Interviewer: The target is carbon monoxide dehydrogenase from Ktedonobacteria, possibly one domain of it: MKFNGTYKFHAPSQRVFEAILNPAVLKQCIPGCEAVEYADENHLKVTLSLPVPGLKGTYTALLNIVQRQAPNLLVLQLQRQGRGGSIDATAQITLADEPDGALLSYDANAEMSGPIAVANNPVGQGVAKNSLSTFFKNLEKVLAA

The starting minibinder is: PDFGDIEELARILELVENGDYEDEEVKELHKALNKYFGKNLTDEEFKELVKIIYHFELIFQDD

In silico complex, binder last:
Amino acid sequence: MKFNGTYKFHAPSQRVFEAILNPAVLKQCIPGCEAVEYADENHLKVTLSLPVPGLKGTYTALLNIVQRQAPNLLVLQLQRQGRGGSIDATAQITLADEPDGALLSYDANAEMSGPIAVANNPVGQGVAKNSLSTFFKNLEKVLAA
Amino acid sequence: PDFGDIEELARILELVENGDYEDEEVKELHKALNKYFGKNLTDEEFKELVKIIYHFELIFQDD
């Protein structure tokens, strides 16, 4: 599953870059997020309690910061395996300054294998895009405060 | 009913794959997902979402 896009922020790239790596900001921007903390300098542990019916309890995800070049480049990876299959997701995020803010560009790929591969369809892609849109809107609000 | 229980999700998935959308718990989950997504999901969209939710639960459950 591949998706890409852009989002325009009304803050300079340095502020956007710092916000994306700030646990307190991520907690505010990720829907259902209960905690974000660094497990080490390159790993973020995210704890979620999603408001989606059928998703029960608390989930943890470990985000690997594969590359960071402040304020212009961030590469993130999520790998998880379980009874429902495997997910290997990578996102490349670039930021460029513009006269009145910063343009974020993202290019993401989620490799799914086993039972979860059923998510590789228009319904699954719509859920992913909607989740990203929500995150960026929340981030813009935090940066505008 | 608790729709987040993996056993309950498995039962609901089996029902919808057999074409049983009249079950009380199936209707409750369909209504809850409609509310969450802000639209009336078709039976096919609903079935695909239940599949995704079920396998997502199996991946991200704590050990």

Every structure and binding effect here is a computed prediction, not a measurement.

How does the binder substitution Gly4Asp change affinity for the target?

Designer: Gly4 sits in a loop, and its contacts are unknown because the starting binder has no reliable placement on the target. Predicted affinity is probably unchanged. The aspartate variant has no clear placement either, so the parent sequence, our best so far, stays as it is.

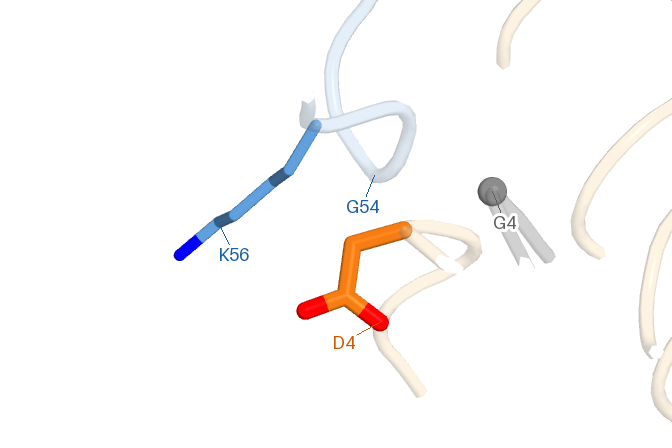
Gly4Asp is shown with target Gly54 and Lys56, the old side chain in gray, the new in orange and the target's residues in blue. Dashes in these pictures mark polar contacts in a single prediction; the discussion ignores those that don't recur across predictions.

Interviewer: If the parent sequence acquires Leu33Ala in helix 2 and Gln61Val in helix 3, which way does binding move?

Designer: Probably nowhere; the prediction stays flat. Ala33 only grazes target Val52, and Val61 brushes target Arg83, perhaps too lightly to matter.

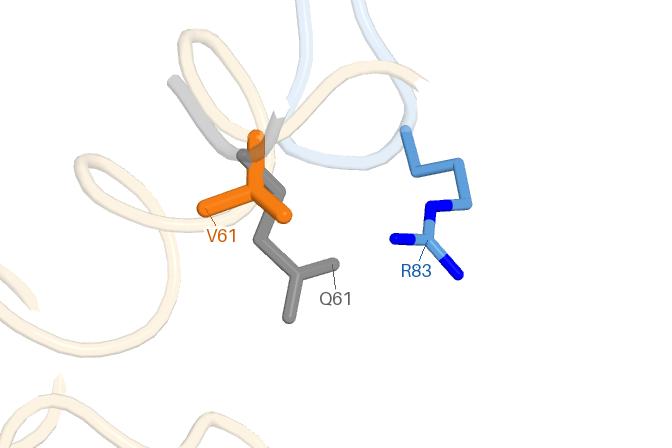
Gln61Val is shown with target Arg83.

Interviewer: After Ala32Leu in helix 2 and His55Tyr in helix 3, does it bind more or less avidly?

Designer: Apparently neither, as modelled. Both side chains grow, but the binder's position remains uncertain.

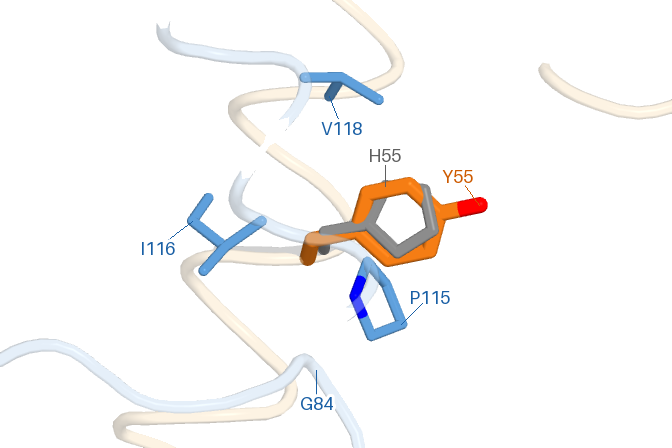
His55Tyr is shown with target Gly84, Pro115, Ile116 and Val118.

Interviewer: Following Ile52Gln and His55Trp, both in helix 3, how does the design compare with the parent sequence?

Designer: It is predicted to bind worse. One position turns polar and the other bulkier, but there are no dependable contacts to explain the loss.

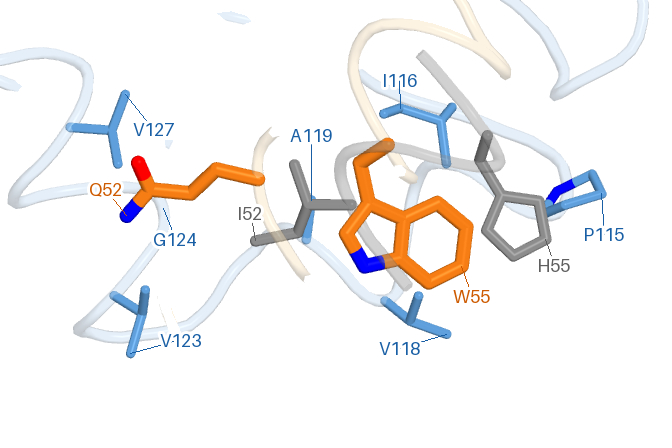
Ile52Gln and His55Trp are shown with target Pro115, Ile116, Ala119 and Val123.

Interviewer: Does a variant with Lys51Ala and Leu58Pro, in that same helix, lose affinity?

Designer: Yes, predicted affinity is lost. Proline lacks the backbone hydrogen that a helix uses for bonding, so it may distort helix 3, though its effect can't be separated from removing the lysine.

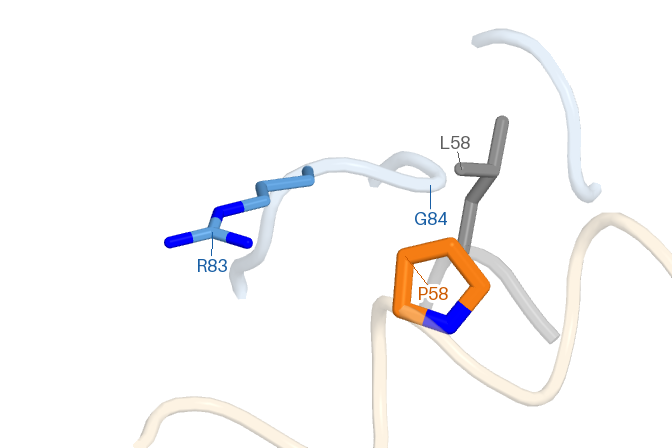
Leu58Pro is shown with target Arg83 and Gly84.

Interviewer: How does pairing Gly4Asp with Tyr36Thr, in helix 2, change affinity?

Designer: The prediction leaves it about the same. The binder remains unplaced, so this says little about the value of the tyrosine ring.

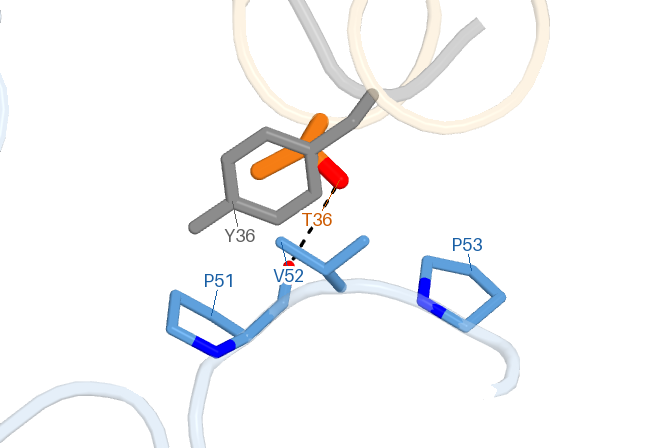
Tyr36Thr is shown with target Pro51, Val52 and Pro53.

Interviewer: Suppose helix 3 acquires Glu57Tyr and Leu58His. Where does binding go?

Designer: It is expected to stay flat. His58 lies against target Arg83 and hydrogen-bonds to it, while its backbone bonds with the backbones of target Arg83 and Gly84. Tyr57 finds no lasting partner. Plausible hydrogen bonds alone don't guarantee a gain.

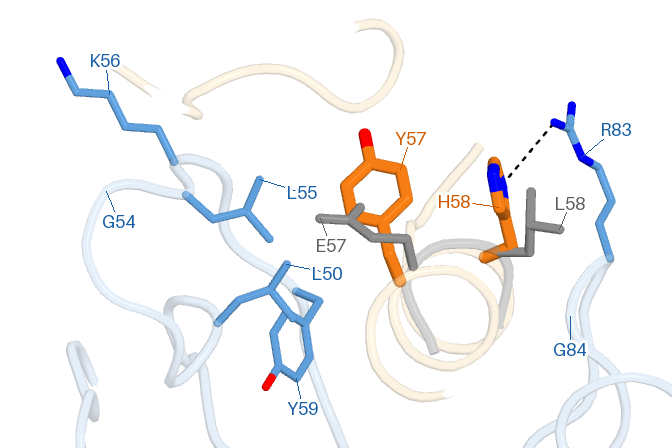
Glu57Tyr and Leu58His are shown with target Lys56, Tyr59, Arg83 and Gly84.

Interviewer: With Asp2Trp in the opening loop and Ile53Tyr in helix 3, is binding more or less avid?

Designer: Predicted binding looks unchanged. The added aromatic rings don't settle the binder onto any particular site.

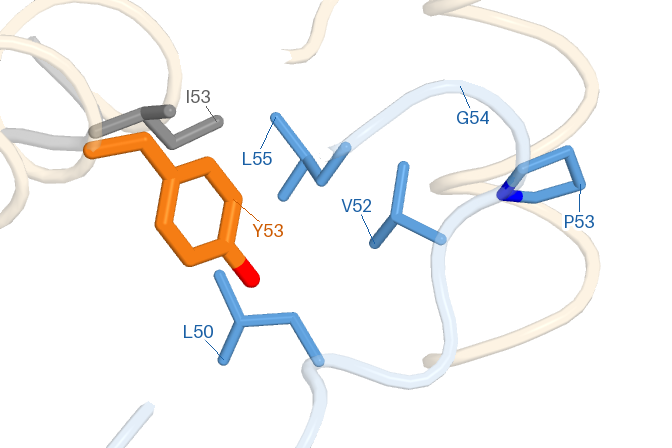
Ile53Tyr is shown with target Val52, Pro53, Gly54 and Leu55.

Interviewer: How does a design with Lys51Val and Ile52Lys compare with the parent sequence?

Designer: Its computed binding is worse. The pair shifts a positive charge along helix 3 and introduces valine, which favors helices less than lysine does. Either might matter, but no trustworthy contacts show why.

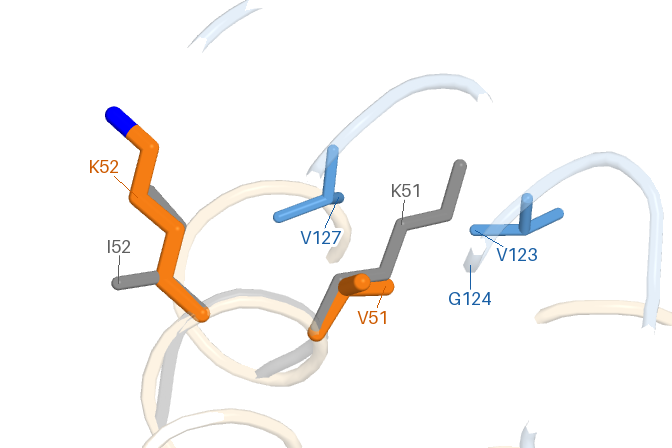
Lys51Val and Ile52Lys are shown with target Val123, Gly124 and Val127, the old binder laid onto the new pose.

Interviewer: Does trimming helix 3 with Leu58Ala and Ile59Ala lose affinity?

Designer: No, predicted affinity is preserved. With no settled interface, there may be little packing to lose.

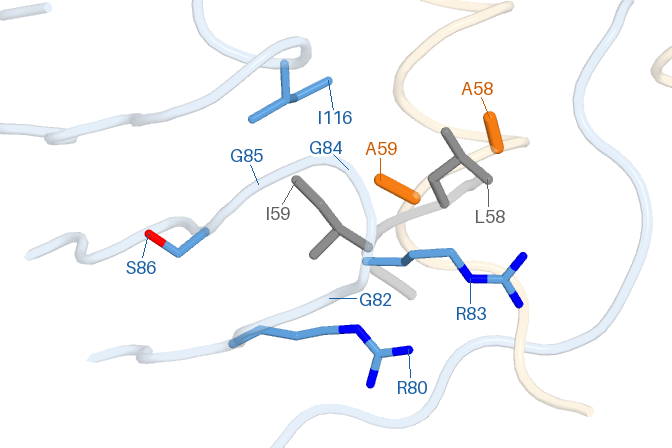
Leu58Ala and Ile59Ala are shown with target Arg80, Arg83, Gly84 and Ile116.

Interviewer: What do Tyr36Leu in helix 2 and Ile59Asn in helix 3 do to affinity?

Designer: They probably lower it, by the prediction. Threonine at 36 and alanine at 59 are tolerated in other pairs, so simply losing bulk seems an insufficient reason, and the placement is too uncertain to offer another.

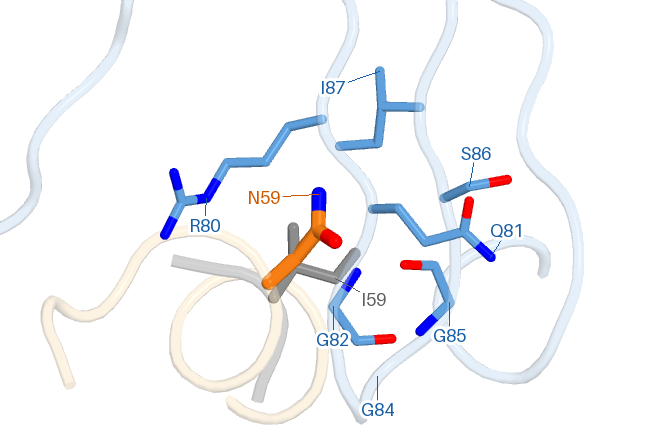
Ile59Asn is shown with target Arg80, Gly84, Gly85 and Ile87.

Interviewer: If the opening loop acquires Phe3His, which way does binding move?

Designer: Most likely nowhere, as computed. The more polar ring leaves the binder's position unresolved.

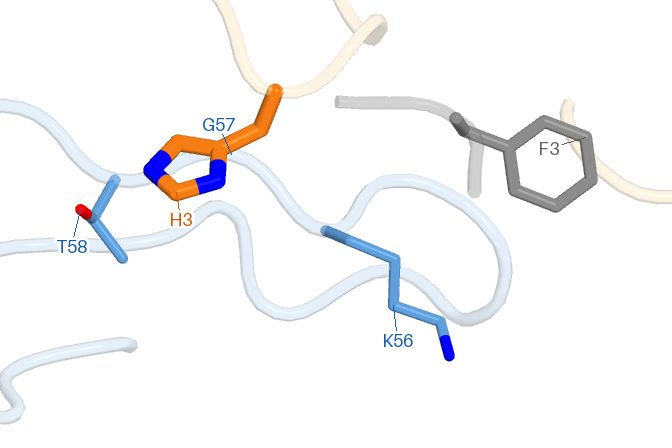
Phe3His is shown with target Lys56, Gly57 and Thr58, the old binder laid onto the new pose.

Interviewer: After Ile52Tyr and Phe56Leu in helix 3, does it bind more or less avidly?

Designer: Less avidly, the prediction suggests. Each design replacing Ile52 so far fares worse, but each carries a second substitution, so the cause stays open.

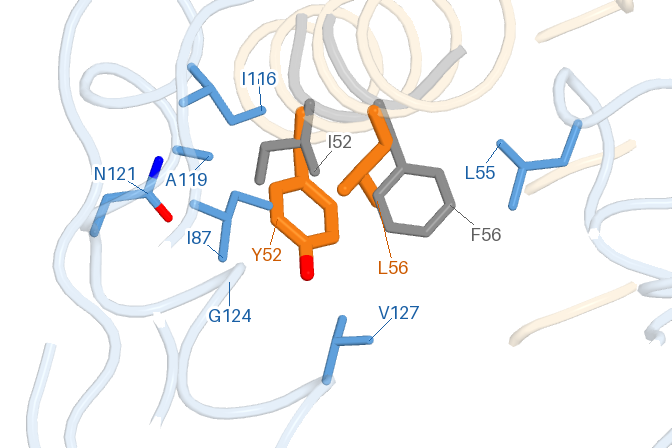
Ile52Tyr and Phe56Leu are shown with target Leu55, Ile87, Ile116 and Ala119.

Interviewer: Following Glu48Tyr and Phe60Val, also in helix 3, how does the binder compare?

Designer: It is modelled to bind comparably. Adding one ring and removing another yields no definite interface, and the parent sequence is still the starting one.

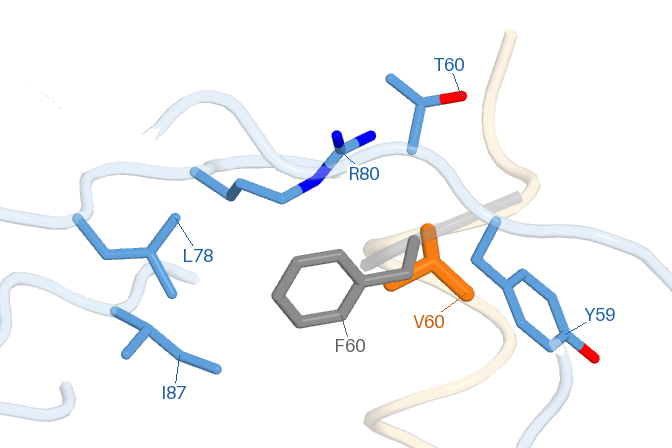
Phe60Val is shown with target Tyr59, Leu78, Arg80 and Ile87.

Interviewer: Does the variant with Leu41Phe, in the loop before helix 3, and Glu57Lys, within that helix, lose affinity?

Designer: Neither old residue has contacts we can trust. The variant gains predicted affinity and becomes the parent sequence. Lys57 rests against target Tyr59 and hydrogen-bonds both to it and to the backbone of target Lys56, while Phe41 has no consistent contact. Lysine can donate hydrogen bonds where glutamate only accepts them, and it may also offset some of the binder's own negative charge. Still, neither substitution is tested alone.

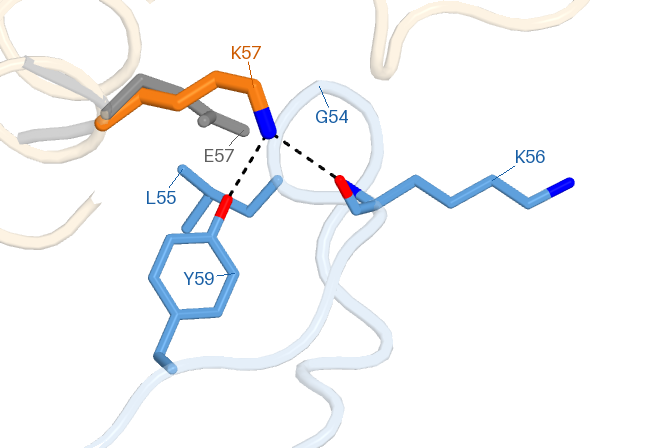
Glu57Lys is shown with target Gly54, Leu55, Lys56 and Tyr59.

Interviewer: How do Leu29Tyr and Glu48Gln change affinity?

Designer: Leu29, in helix 2, touches target Pro53, and Glu48, in helix 3, hydrogen-bonds to target Asn121. The pair probably raises affinity, as computed, and both are carried forward.

Tyr29 covers target Pro53 and Gly54 and hydrogen-bonds to the Pro53 backbone. Gln48 keeps the Asn121 bond and adds contact with target Val123. Elsewhere, binder Lys51 meets target Val118, and binder Gln61 bonds to the backbone of target Lys56. Tyrosine plausibly suits this loop by offering a ring for the proline and a hydroxyl for the backbone, though the gain belongs to the pair.

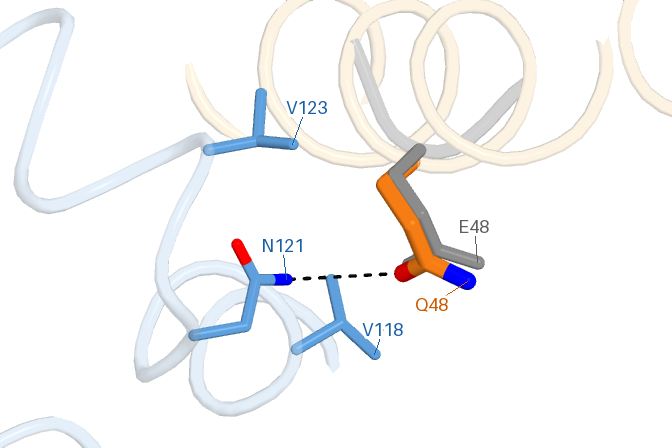
Glu48Gln is shown with target Val118, Asn121 and Val123.

Interviewer: If this parent sequence acquires Tyr36Leu and Phe60Trp, which direction does binding move?

Designer: Tyr36 lies across target Pro51, Val52 and Pro53. Phe60 nestles against target Tyr59, Leu78, Arg80 and Ile87, with its backbone bonded to Arg80. Predicted binding moves downward, so neither substitution is kept.

Leu36 no longer reaches Pro53. Trp60 gains a hydrogen bond to the backbone of target Thr60 but gives up Leu78 and the Arg80 bond. Binder Ile53 picks up target Val52 as binder Phe37 loses it, and binder Gln48 and Lys51 lose their respective links to target Asn121 and Val118. A shorter side chain at one site and a larger ring at the other may shift how the binder sits.

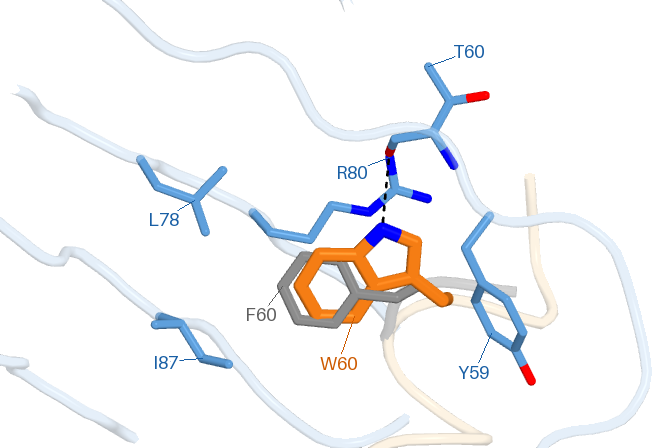
Phe60Trp is shown with target Tyr59, Thr60, Leu78, Arg80 and Ile87.

Interviewer: After Gly4Asp on the current parent sequence, is binding more or less avid?

Designer: Here Gly4 just skims target Gly54 and Lys56. Modelled binding is more avid, and the substitution is kept. Asp4 presses against both residues and hydrogen-bonds to the backbones of target Gly54, Leu55 and Lys56. That apparently outweighs binder Asp2 losing contact with Lys56, and binder Lys57 and Gln61 losing their bonds to its backbone.

A carboxylate suits a loop's exposed backbone NH groups. The same substitution makes no evident difference in the starting binder, so it probably helps only once other contacts hold it beside that loop.

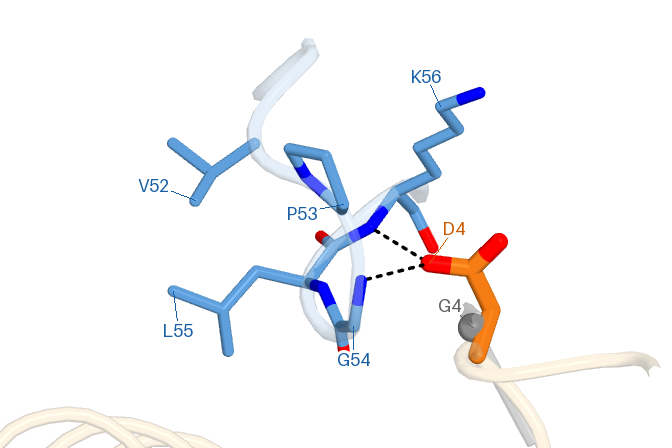
Gly4Asp is shown with target Pro53, Gly54, Leu55 and Lys56.

Interviewer: Following Ile52Arg and Phe60Leu, how does the binder compare with the parent sequence?

Designer: Ile52 touches target Ala119, while Phe60 contacts target Tyr59, Arg80 and Ile87. The design is predicted to bind better, and both substitutions stay.

Arg52 stretches along target Ile116, Ala119 and Asn121 and hydrogen-bonds to the backbones of Ala119 and Asn120. Leu60 retains only the Tyr59 contact and its backbone bond to Arg80. Binder Phe37 and Phe41 take over target Val123 from binder Glu45 and Leu49. Binder Lys39 bonds to the backbone of target Pro122, and binder Phe56 leaves target Leu50.

Arginine's reach and multiple donors may suit these backbone carbonyls. The designs with glutamine, lysine or tyrosine here fare worse, but their parent sequence and accompanying substitutions differ, so arginine can't take sole credit.

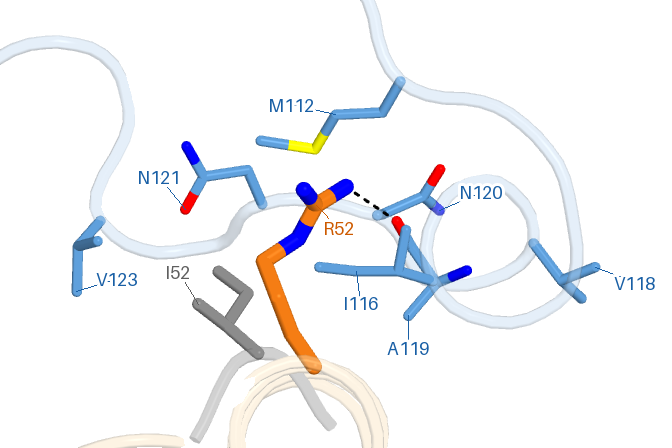
Ile52Arg is shown with target Ile116, Ala119, Asn120 and Asn121.

Interviewer: Which design is best overall?

Designer: The one combining Gly4Asp, Leu29Tyr, Leu41Phe, Glu48Gln, Ile52Arg, Glu57Lys and Phe60Leu. It is predicted to bind far better than the start, with a confidently modelled interface. Its sequence is: PDFDDIEELARILELVENGDYEDEEVKEYHKALNKYFGKNFTDEEFKQLVKRIYHFKLILQDD

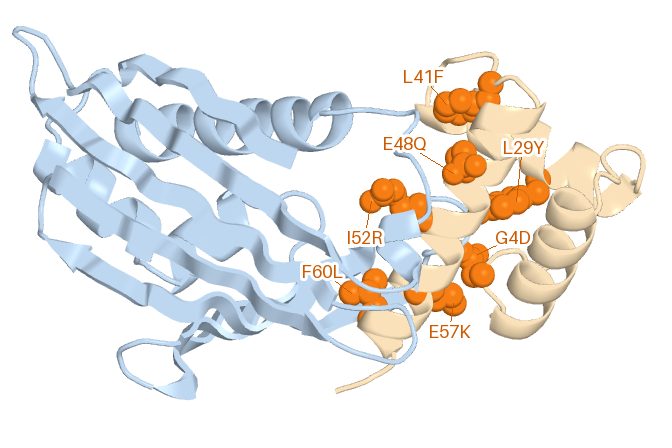
The whole final complex shows the target in pale blue and the binder in pale orange, with side chains that differ from the start as orange spheres.

Interviewer: What does this target want from a binder?

Designer: The predictions favor hydrogen bonds to its loop backbones, surrounded by nonpolar packing. For the target loop from Pro51 to Lys56, that means an acceptor such as aspartate at binder position 4, the only substitution to show a gain by itself, and aromatic rings at 29, 36 and 37. For the target loop from Ala119 to Val123, they favor a long donor such as arginine at 52, an amide at 48, and phenylalanines at 37 and 41.

Along helix 3, they favor lysine at 57 against target Tyr59, and hydrophobic side chains at 53, 56 and 59, which together cover target Leu55, Ile87 and Ile116. Leucine suffices at 60 alongside Arg52. Just past the helix, binder Asp62 forms a salt bridge with target Arg83.

On the evidence of paired substitutions, the predictions discourage proline at 58, leucine at 36 and tryptophan at 60. They also caution against dismissing a substitution before the binder has a settled position on the target.